Biochemist: The target is a NIPSNAP domain-containing protein: MIYRRKTYIVESTFVEEFNQLFNEILLPSQLKYGARLIGRWLIDKDENNTEVFAMWEYDSYEDYERIESQIKSDKEHVMKVQKRFDQIGRERLKQVLKEDIKQEFVKSTVTREKTILN

The starting minibinder is: DEYDFNEEELGSTAERQFLLYLIRELKRRGESDEEIIDDIKFKIDLWDRFQGGDDGAEIVREFTEVVRRLR

Here is the predicted structure of the unmutated complex.
Amino acid sequence: MIYRRKTYIVESTFVEEFNQLFNEILLPSQLKYGARLIGRWLIDKDENNTEVFAMWEYDSYEDYERIESQIKSDKEHVMKVQKRFDQIGRERLKQVLKEDIKQEFVKSTVTREKTILN
Amino acid sequence: DEYDFNEEELGSTAERQFLLYLIRELKRRGESDEEIIDDIKFKIDLWDRFQGGDDGAEIVREFTEVVRRLR
């Protein structure tokens, strides 16, 4: 098991559009190829800036790489993403993305069985 | 047409096929190589940010060269 954290800092006015992009396009493609979402969260940094981060679970780093390769080979998905980027607009995307935020692979300190109640 | 490109390798993924299509379409519309390169770099950067991915920097280098050499 490996875990991937992805973090963005965006203008707070973009959060709803970002949530739509994620929920409608990015998440379905990830799930289709076997990525597992632990959760996706917001942190208000200040009035104008919101941190958005997600935690993903994979069986291995090799599985992460395979899933990413499958996503970028999915014609319908690639076209949906590119169309949504065009709909949001180049100038707006430049304005609202504050910086390229880190992708981090992390390890759990507990077993998965101890983190869930069945 | 100064260089032969192996289109099978260049278009080996849907992302690469999209970039090839876009380059050809923008050239047909008469956009300059500089404008096309700028747009391609931006689209690759967006993909890396939102989807994650493999070697975005390598794709930029590769497709910049495609723009400059393709008629």

Structural biologist: Every structure here is modelled, and every binding outcome is predicted from those models rather than measured.

Biochemist: The first round makes binder mutations A14→E and R49→D. A14, in helix 1, lies against target S73, K75 and V78. R49, in helix 2, touches target L97, and its backbone hydrogen-bonds to K6 and Y8. How is the favourability of binding affected?

Structural biologist: It is predicted to drop sharply. No reliable bound arrangement emerges, so contacts cannot explain the loss or implicate either mutation.

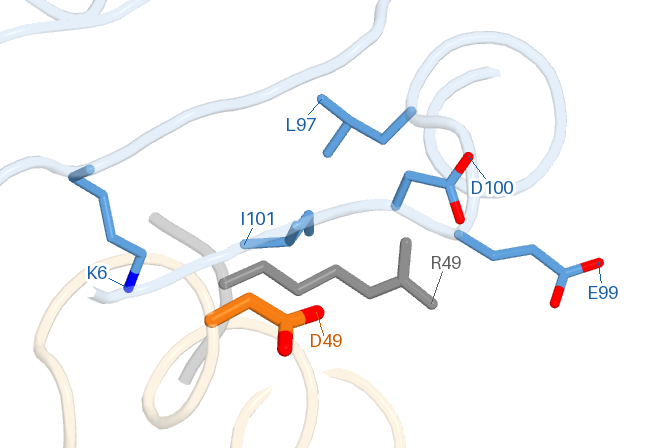
R49→D near target K6, L97 and D100, with the old side chain gray, the new one orange and target residues blue. Dashes in these pictures mark polar contacts in a single prediction; some don't hold up in repeat predictions, and the text doesn't count them.

Biochemist: Next come Q51→L and D54→N. Q51, in helix 2, touches target I71 and hydrogen-bonds to H77, while loop residue D54 has no steady partner. What's the verdict?

Structural biologist: Unfavourable: weaker predicted binding. L51 only grazes the target, and N54 remains unengaged. Losing the bond to target H77 may be the cost, though neither mutation is isolated.

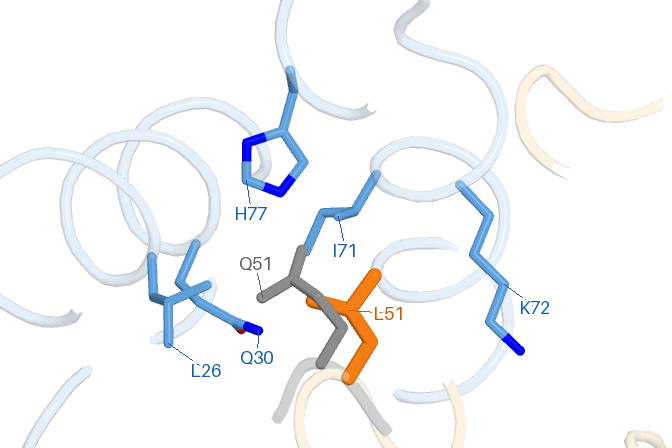
Q51→L beside target Q30, I71 and H77.

Biochemist: Helix 2 residue F50 sits among the target's Y8, F14, F18, L21, L26, F85, L93 and L97. Does F50→M with Q51→E strengthen the hold?

Structural biologist: Yes, predicted binding strengthens, making this the running best. M50 touches target F18, F85 and L97, and its backbone bonds to Y8. E51 keeps the glutamine's contacts. Flexible methionine may fit this hydrophobic pocket more comfortably, or glutamate may suit target H77 better; their contributions can't be separated.

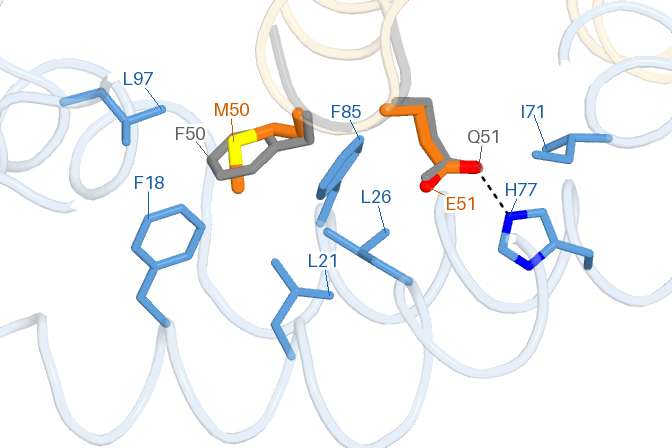
F50→M and Q51→E among target F18, I71, H77, F85 and L97.

Biochemist: Binder A14 also shares a backbone hydrogen bond with target K72. What does A14→Y do to the favourability of binding?

Structural biologist: It is essentially unaffected in the prediction, so alanine stays. Tyrosine keeps the existing contacts and reaches target M79, which suggests room for a ring but little reward.

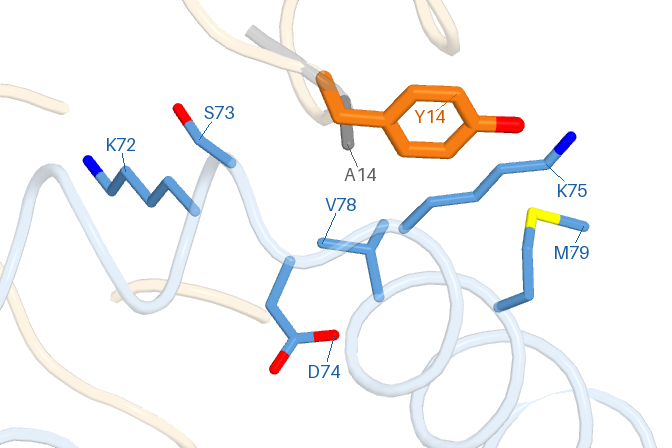
A14→Y beside target K72, V78 and M79.

Biochemist: The binder's F18, in helix 1, rests against target M79 and Q82, while its M50 occupies the hydrophobic pocket. What's the verdict on F18→G with M50→W?

Structural biologist: Strongly unfavourable: much weaker predicted binding, with no trustworthy placement of the binder. Glycine could remove packing and loosen the helix, and tryptophan could overfill the pocket, but there are no contacts to check either idea against.

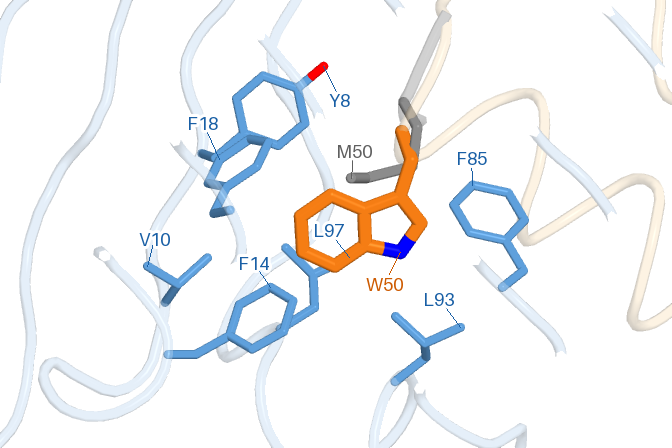
M50→W among target Y8, F14, F18, F85 and L97.

Biochemist: Now F18→Y changes that same ring, and K43→Y replaces a helix 2 lysine salt-bridged to target D86. Do they strengthen the hold?

Structural biologist: No, modelled binding gets weaker. Y18 touches target Q82, and Y43 meets target Q82 and F85. The D86 bridge disappears, as does the one from binder D38 to target R90. Aromatic packing may not repay the lost charge pairing.

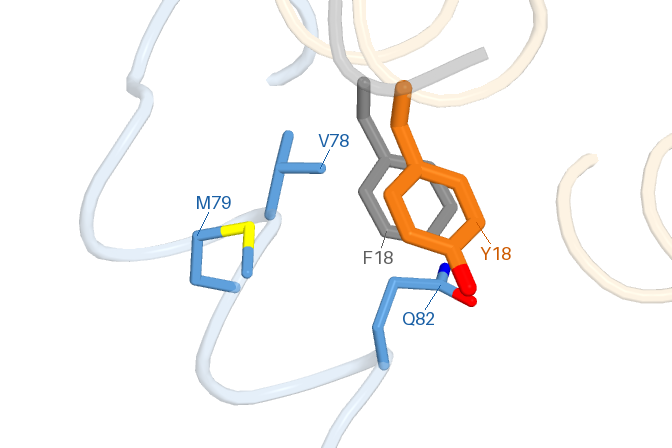
F18→Y beside target V78, M79 and Q82.

Biochemist: A14→S revisits the alanine by target S73 and K75, and G53→H replaces a loop glycine that skims target Y64, E68 and Q103. How does favourability respond?

Structural biologist: It is predicted to go down. S14 adds hydrogen bonds to the target backbone at S73 and K75, and H53 leans on target E68 and K72. These added contacts don't explain the decline.

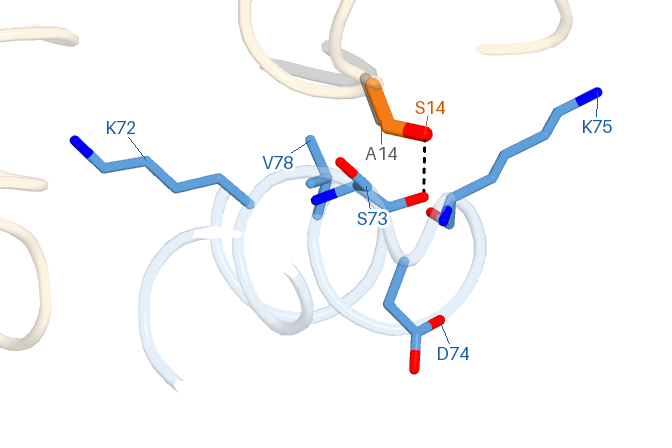
A14→S beside target K72, S73, K75 and V78.

Biochemist: In helix 2, D39 forms a salt bridge with target R90, as K43 does with target D86. What's the verdict on D39→L with K43→H?

Structural biologist: Unfavourable: weaker computed binding. L39 still touches target R90 and H43 hydrogen-bonds to target Q82, but their salt bridges are gone, along with binder D38's. This patch seems to prefer complementary charges.

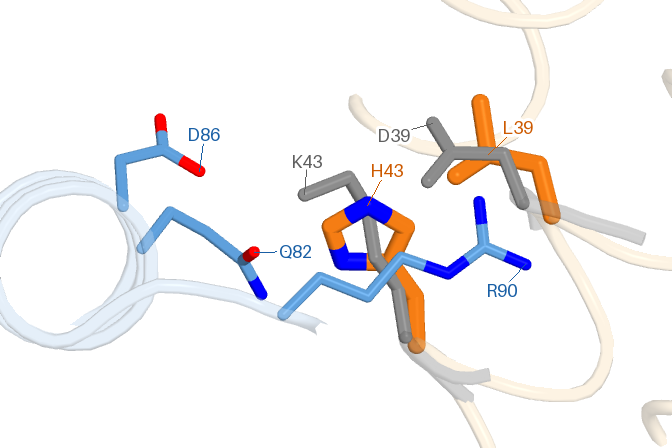
K43→H and D39→L facing target Q82, D86 and R90.

Biochemist: E15, in helix 1, holds target K72 through packing, a salt bridge and a backbone hydrogen bond. Does E15→Y strengthen binding?

Structural biologist: Yes, by a large predicted margin, and it becomes the running best. Y15 gives up the bridge, keeps the backbone bond and lies against target K72 and V78. Elsewhere, binder W47 gains contact with target I71, and binder R49 pairs with target D100. The ring probably covers the valine and the lysine's hydrocarbon stem better than glutamate can.

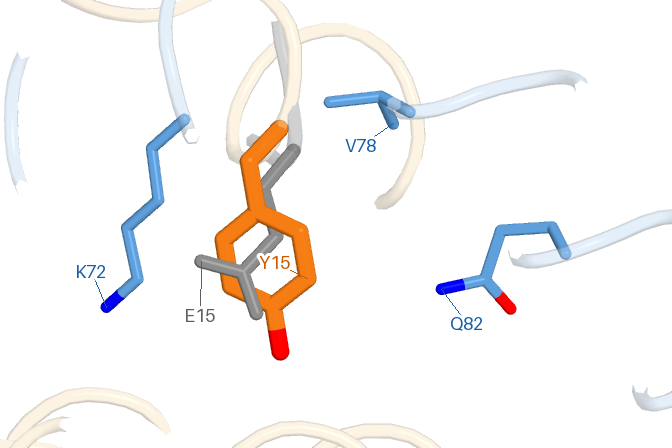
E15→Y beside target K72, V78 and Q82.

Biochemist: In the binder's loops, T13 touches target K72, and D54 brushes target Y61, Y64 and Q103. How do T13→N and D54→N affect favourability?

Structural biologist: It is predicted to stay about level, so neither is kept. N13 additionally reaches target S73, and N54 hydrogen-bonds to target Y61. Such polar contacts may only just repay the cost of displacing water.

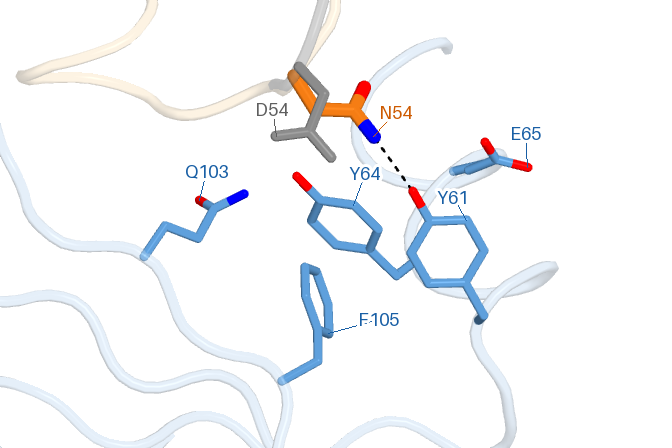
D54→N near target Y61, Y64 and Q103.

Biochemist: W47, in helix 2, nestles against target I71, K72, V78 and V81. What's the verdict on W47→D?

Structural biologist: Strongly unfavourable: far weaker predicted binding. Aspartate scarcely reaches target V81 and F85, and binder D38 and K43 lose their salt bridges. This largely nonpolar surface apparently needs broad coverage that a small, charged side chain cannot supply.

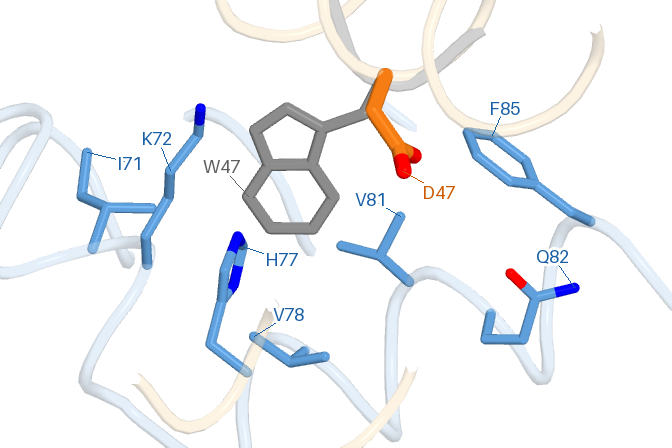
W47→D among target I71, K72, V78, V81 and F85.

Biochemist: Binder Y15 covers target K72 and V78, and helix 2 residue L46 touches target F85 and L93. Do Y15→L and L46→F tighten the hold?

Structural biologist: No, expected binding gets much weaker. L15 keeps its backbone bond but stops packing against target K72. F46 additionally reaches target L97, while binder M50 loses target F85. Either the missing tyrosine ring or crowding by phenylalanine could be responsible.

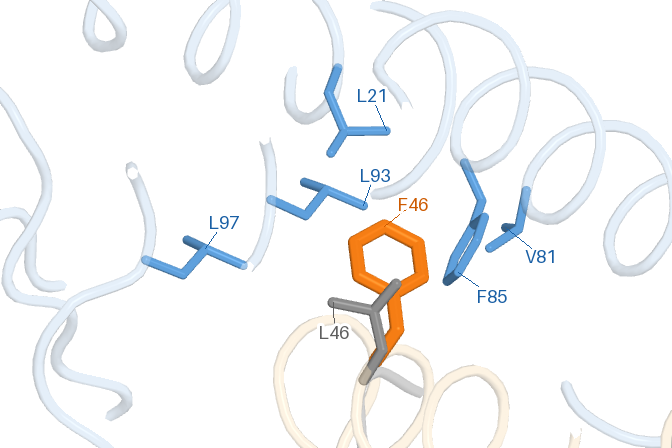
L46→F beside target F85, L93 and L97.

Biochemist: Binder R49 now touches target L97, bonds to the backbone of E99 and forms a salt bridge with D100. How does R49→K affect favourability?

Structural biologist: The prediction hardly moves, and arginine stays. Lysine trades those contacts for target I101 but keeps the backbone bonds to target K6 and Y8, so the D100 bridge looks dispensable.

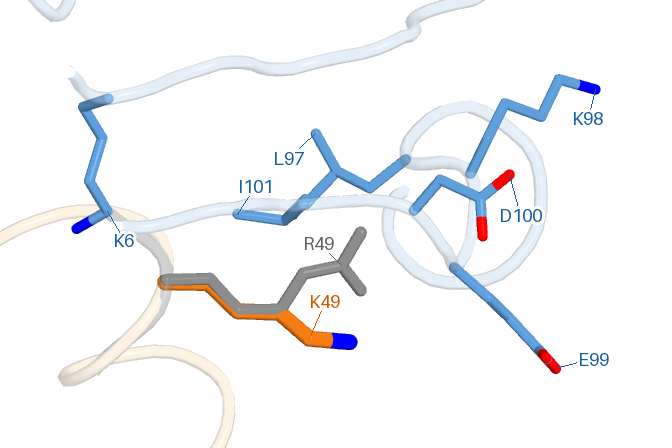
R49→K near target L97, E99, D100 and I101.

Biochemist: What's the verdict when R49→K is joined by F18→Y, at the ring touching target M79 and Q82?

Structural biologist: Indifferent: no real predicted change, so neither carries forward. K49 behaves as before, and Y18 touches target V78 as well as M79 and Q82. Both conservative swaps seem to preserve what matters.

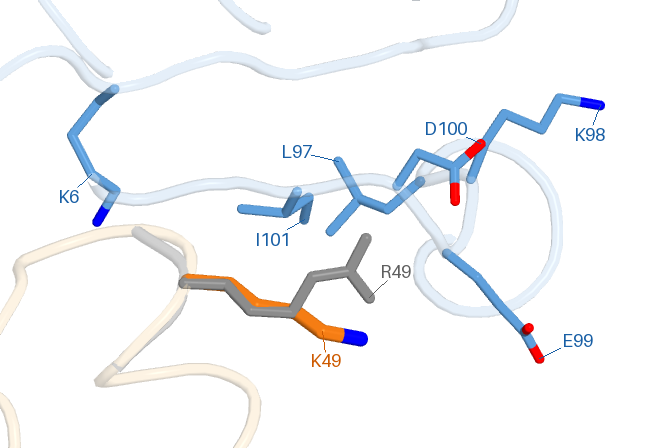
R49→K beside target K6, L97, D100 and I101.

Biochemist: Now F18→Y comes with G53→S, at the loop glycine whose backbone currently bonds to target Y64. Does this pair strengthen the hold?

Structural biologist: Yes, predicted binding strengthens, and both enter the running best. Y18 again touches target V78, M79 and Q82. S53 hydrogen-bonds to target E68, and binder G52's backbone bonds to target Y64 and Q103, although backbone bonds to target K6 are lost. Given the previous round, a better-anchored loop is a plausible reason, but serine is untested alone.

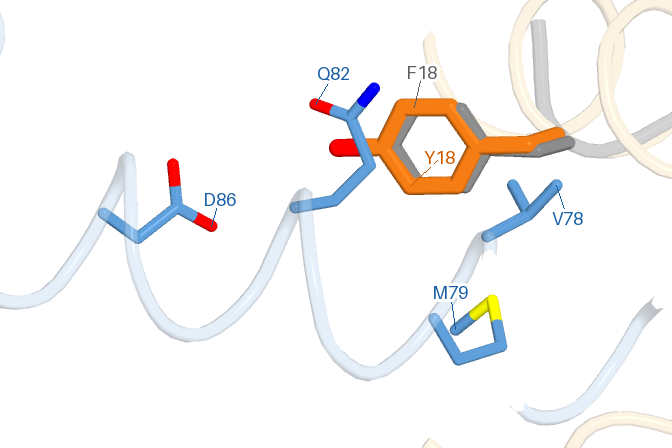
F18→Y near target V78, M79, Q82 and D86.

Biochemist: Binder loop residue D55 forms a salt bridge with target K72. How does D55→W affect favourability?

Structural biologist: It falls steeply in the prediction. Tryptophan spreads over target E68, S69 and K72 but cannot pair with the lysine's charge, and binder M50 loses its packing against target Y8. The salt bridge probably matters more here than added surface.

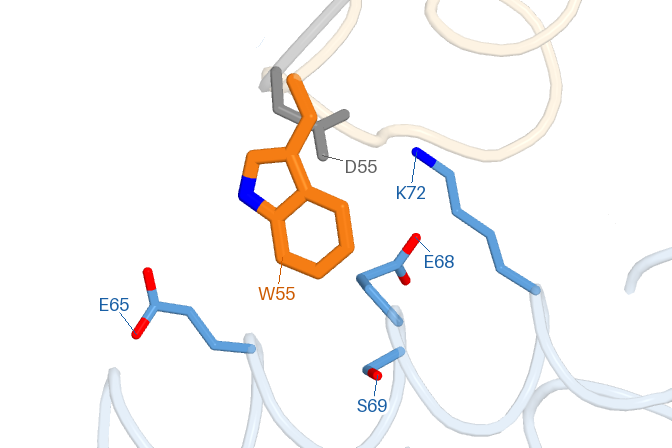
D55→W beside target E68, S69 and K72.

Biochemist: Binder R49 still pairs with target D100, and binder D54 now hydrogen-bonds to target Y61. What's the verdict on R49→K with D54→N?

Structural biologist: Indifferent: computed binding is about the same, and the running best stands. N54 keeps the bond to target Y61, so charge seems unnecessary there. K49 loses the bridge but touches target I101 and regains a backbone bond to target K6, perhaps in compensation.

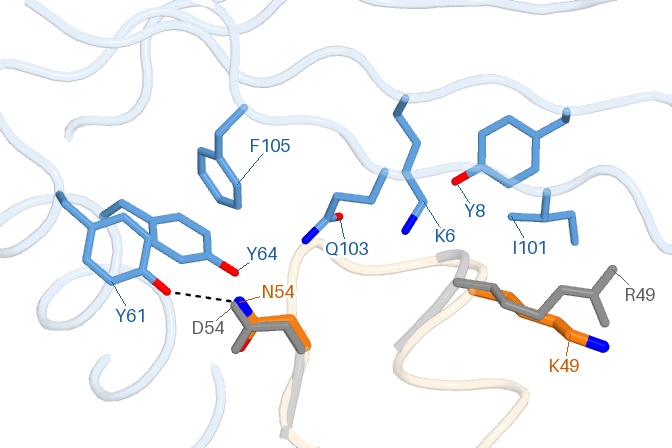
R49→K and D54→N among target K6, Y8, Y61 and I101.

Biochemist: Which design is best overall?

Structural biologist: The one carrying E15→Y, F18→Y, F50→M, Q51→E and G53→S, predicted to bind far better than the start: DEYDFNEEELGSTAYRQYLLYLIRELKRRGESDEEIIDDIKFKIDLWDRMEGSDDGAEIVREFTEVVRRLR

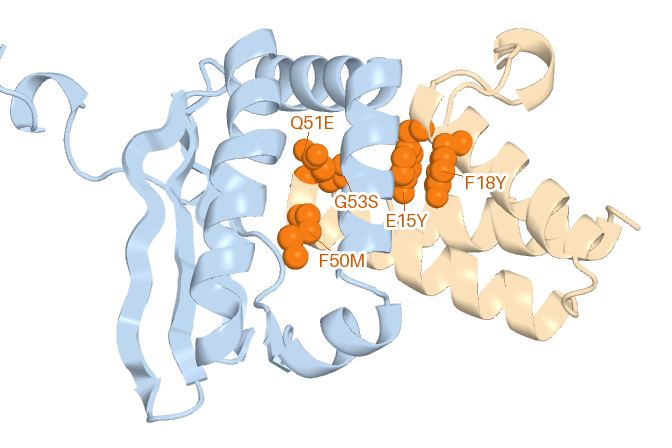
The final complex, with the target pale blue, the binder pale orange and side chains that differ from the start as orange spheres.

Biochemist: What does this target want from a binder?

Structural biologist: The predictions favour a hydrophobic centre. The clearest evidence is for large aromatics: binder W47 against target I71, K72, V78 and V81, and binder Y15 along target K72. Binder L46 and M50 supply nonpolar packing near target F85.

Around that centre, they favour complementary charges: binder D55 with target K72 and, judging from paired mutations, binder D38 and D39 with target R90 and binder K43 with target D86. Hydrogen-bonding side chains at binder 51 and 53 appear to suit target H77 and E68, respectively. Binder position 18 accepts phenylalanine or tyrosine, 49 arginine or lysine, and 54 aspartate or asparagine.

The predictions argue against a small acid at binder 47 and against trading away the charges at 39, 43 and 55. Bulkier rings at 46 or 50, glycine at 18 and leucine at 15 or 51 are also suspect, though each appears only alongside another mutation. Extra contacts alone are no guarantee of stronger predicted binding.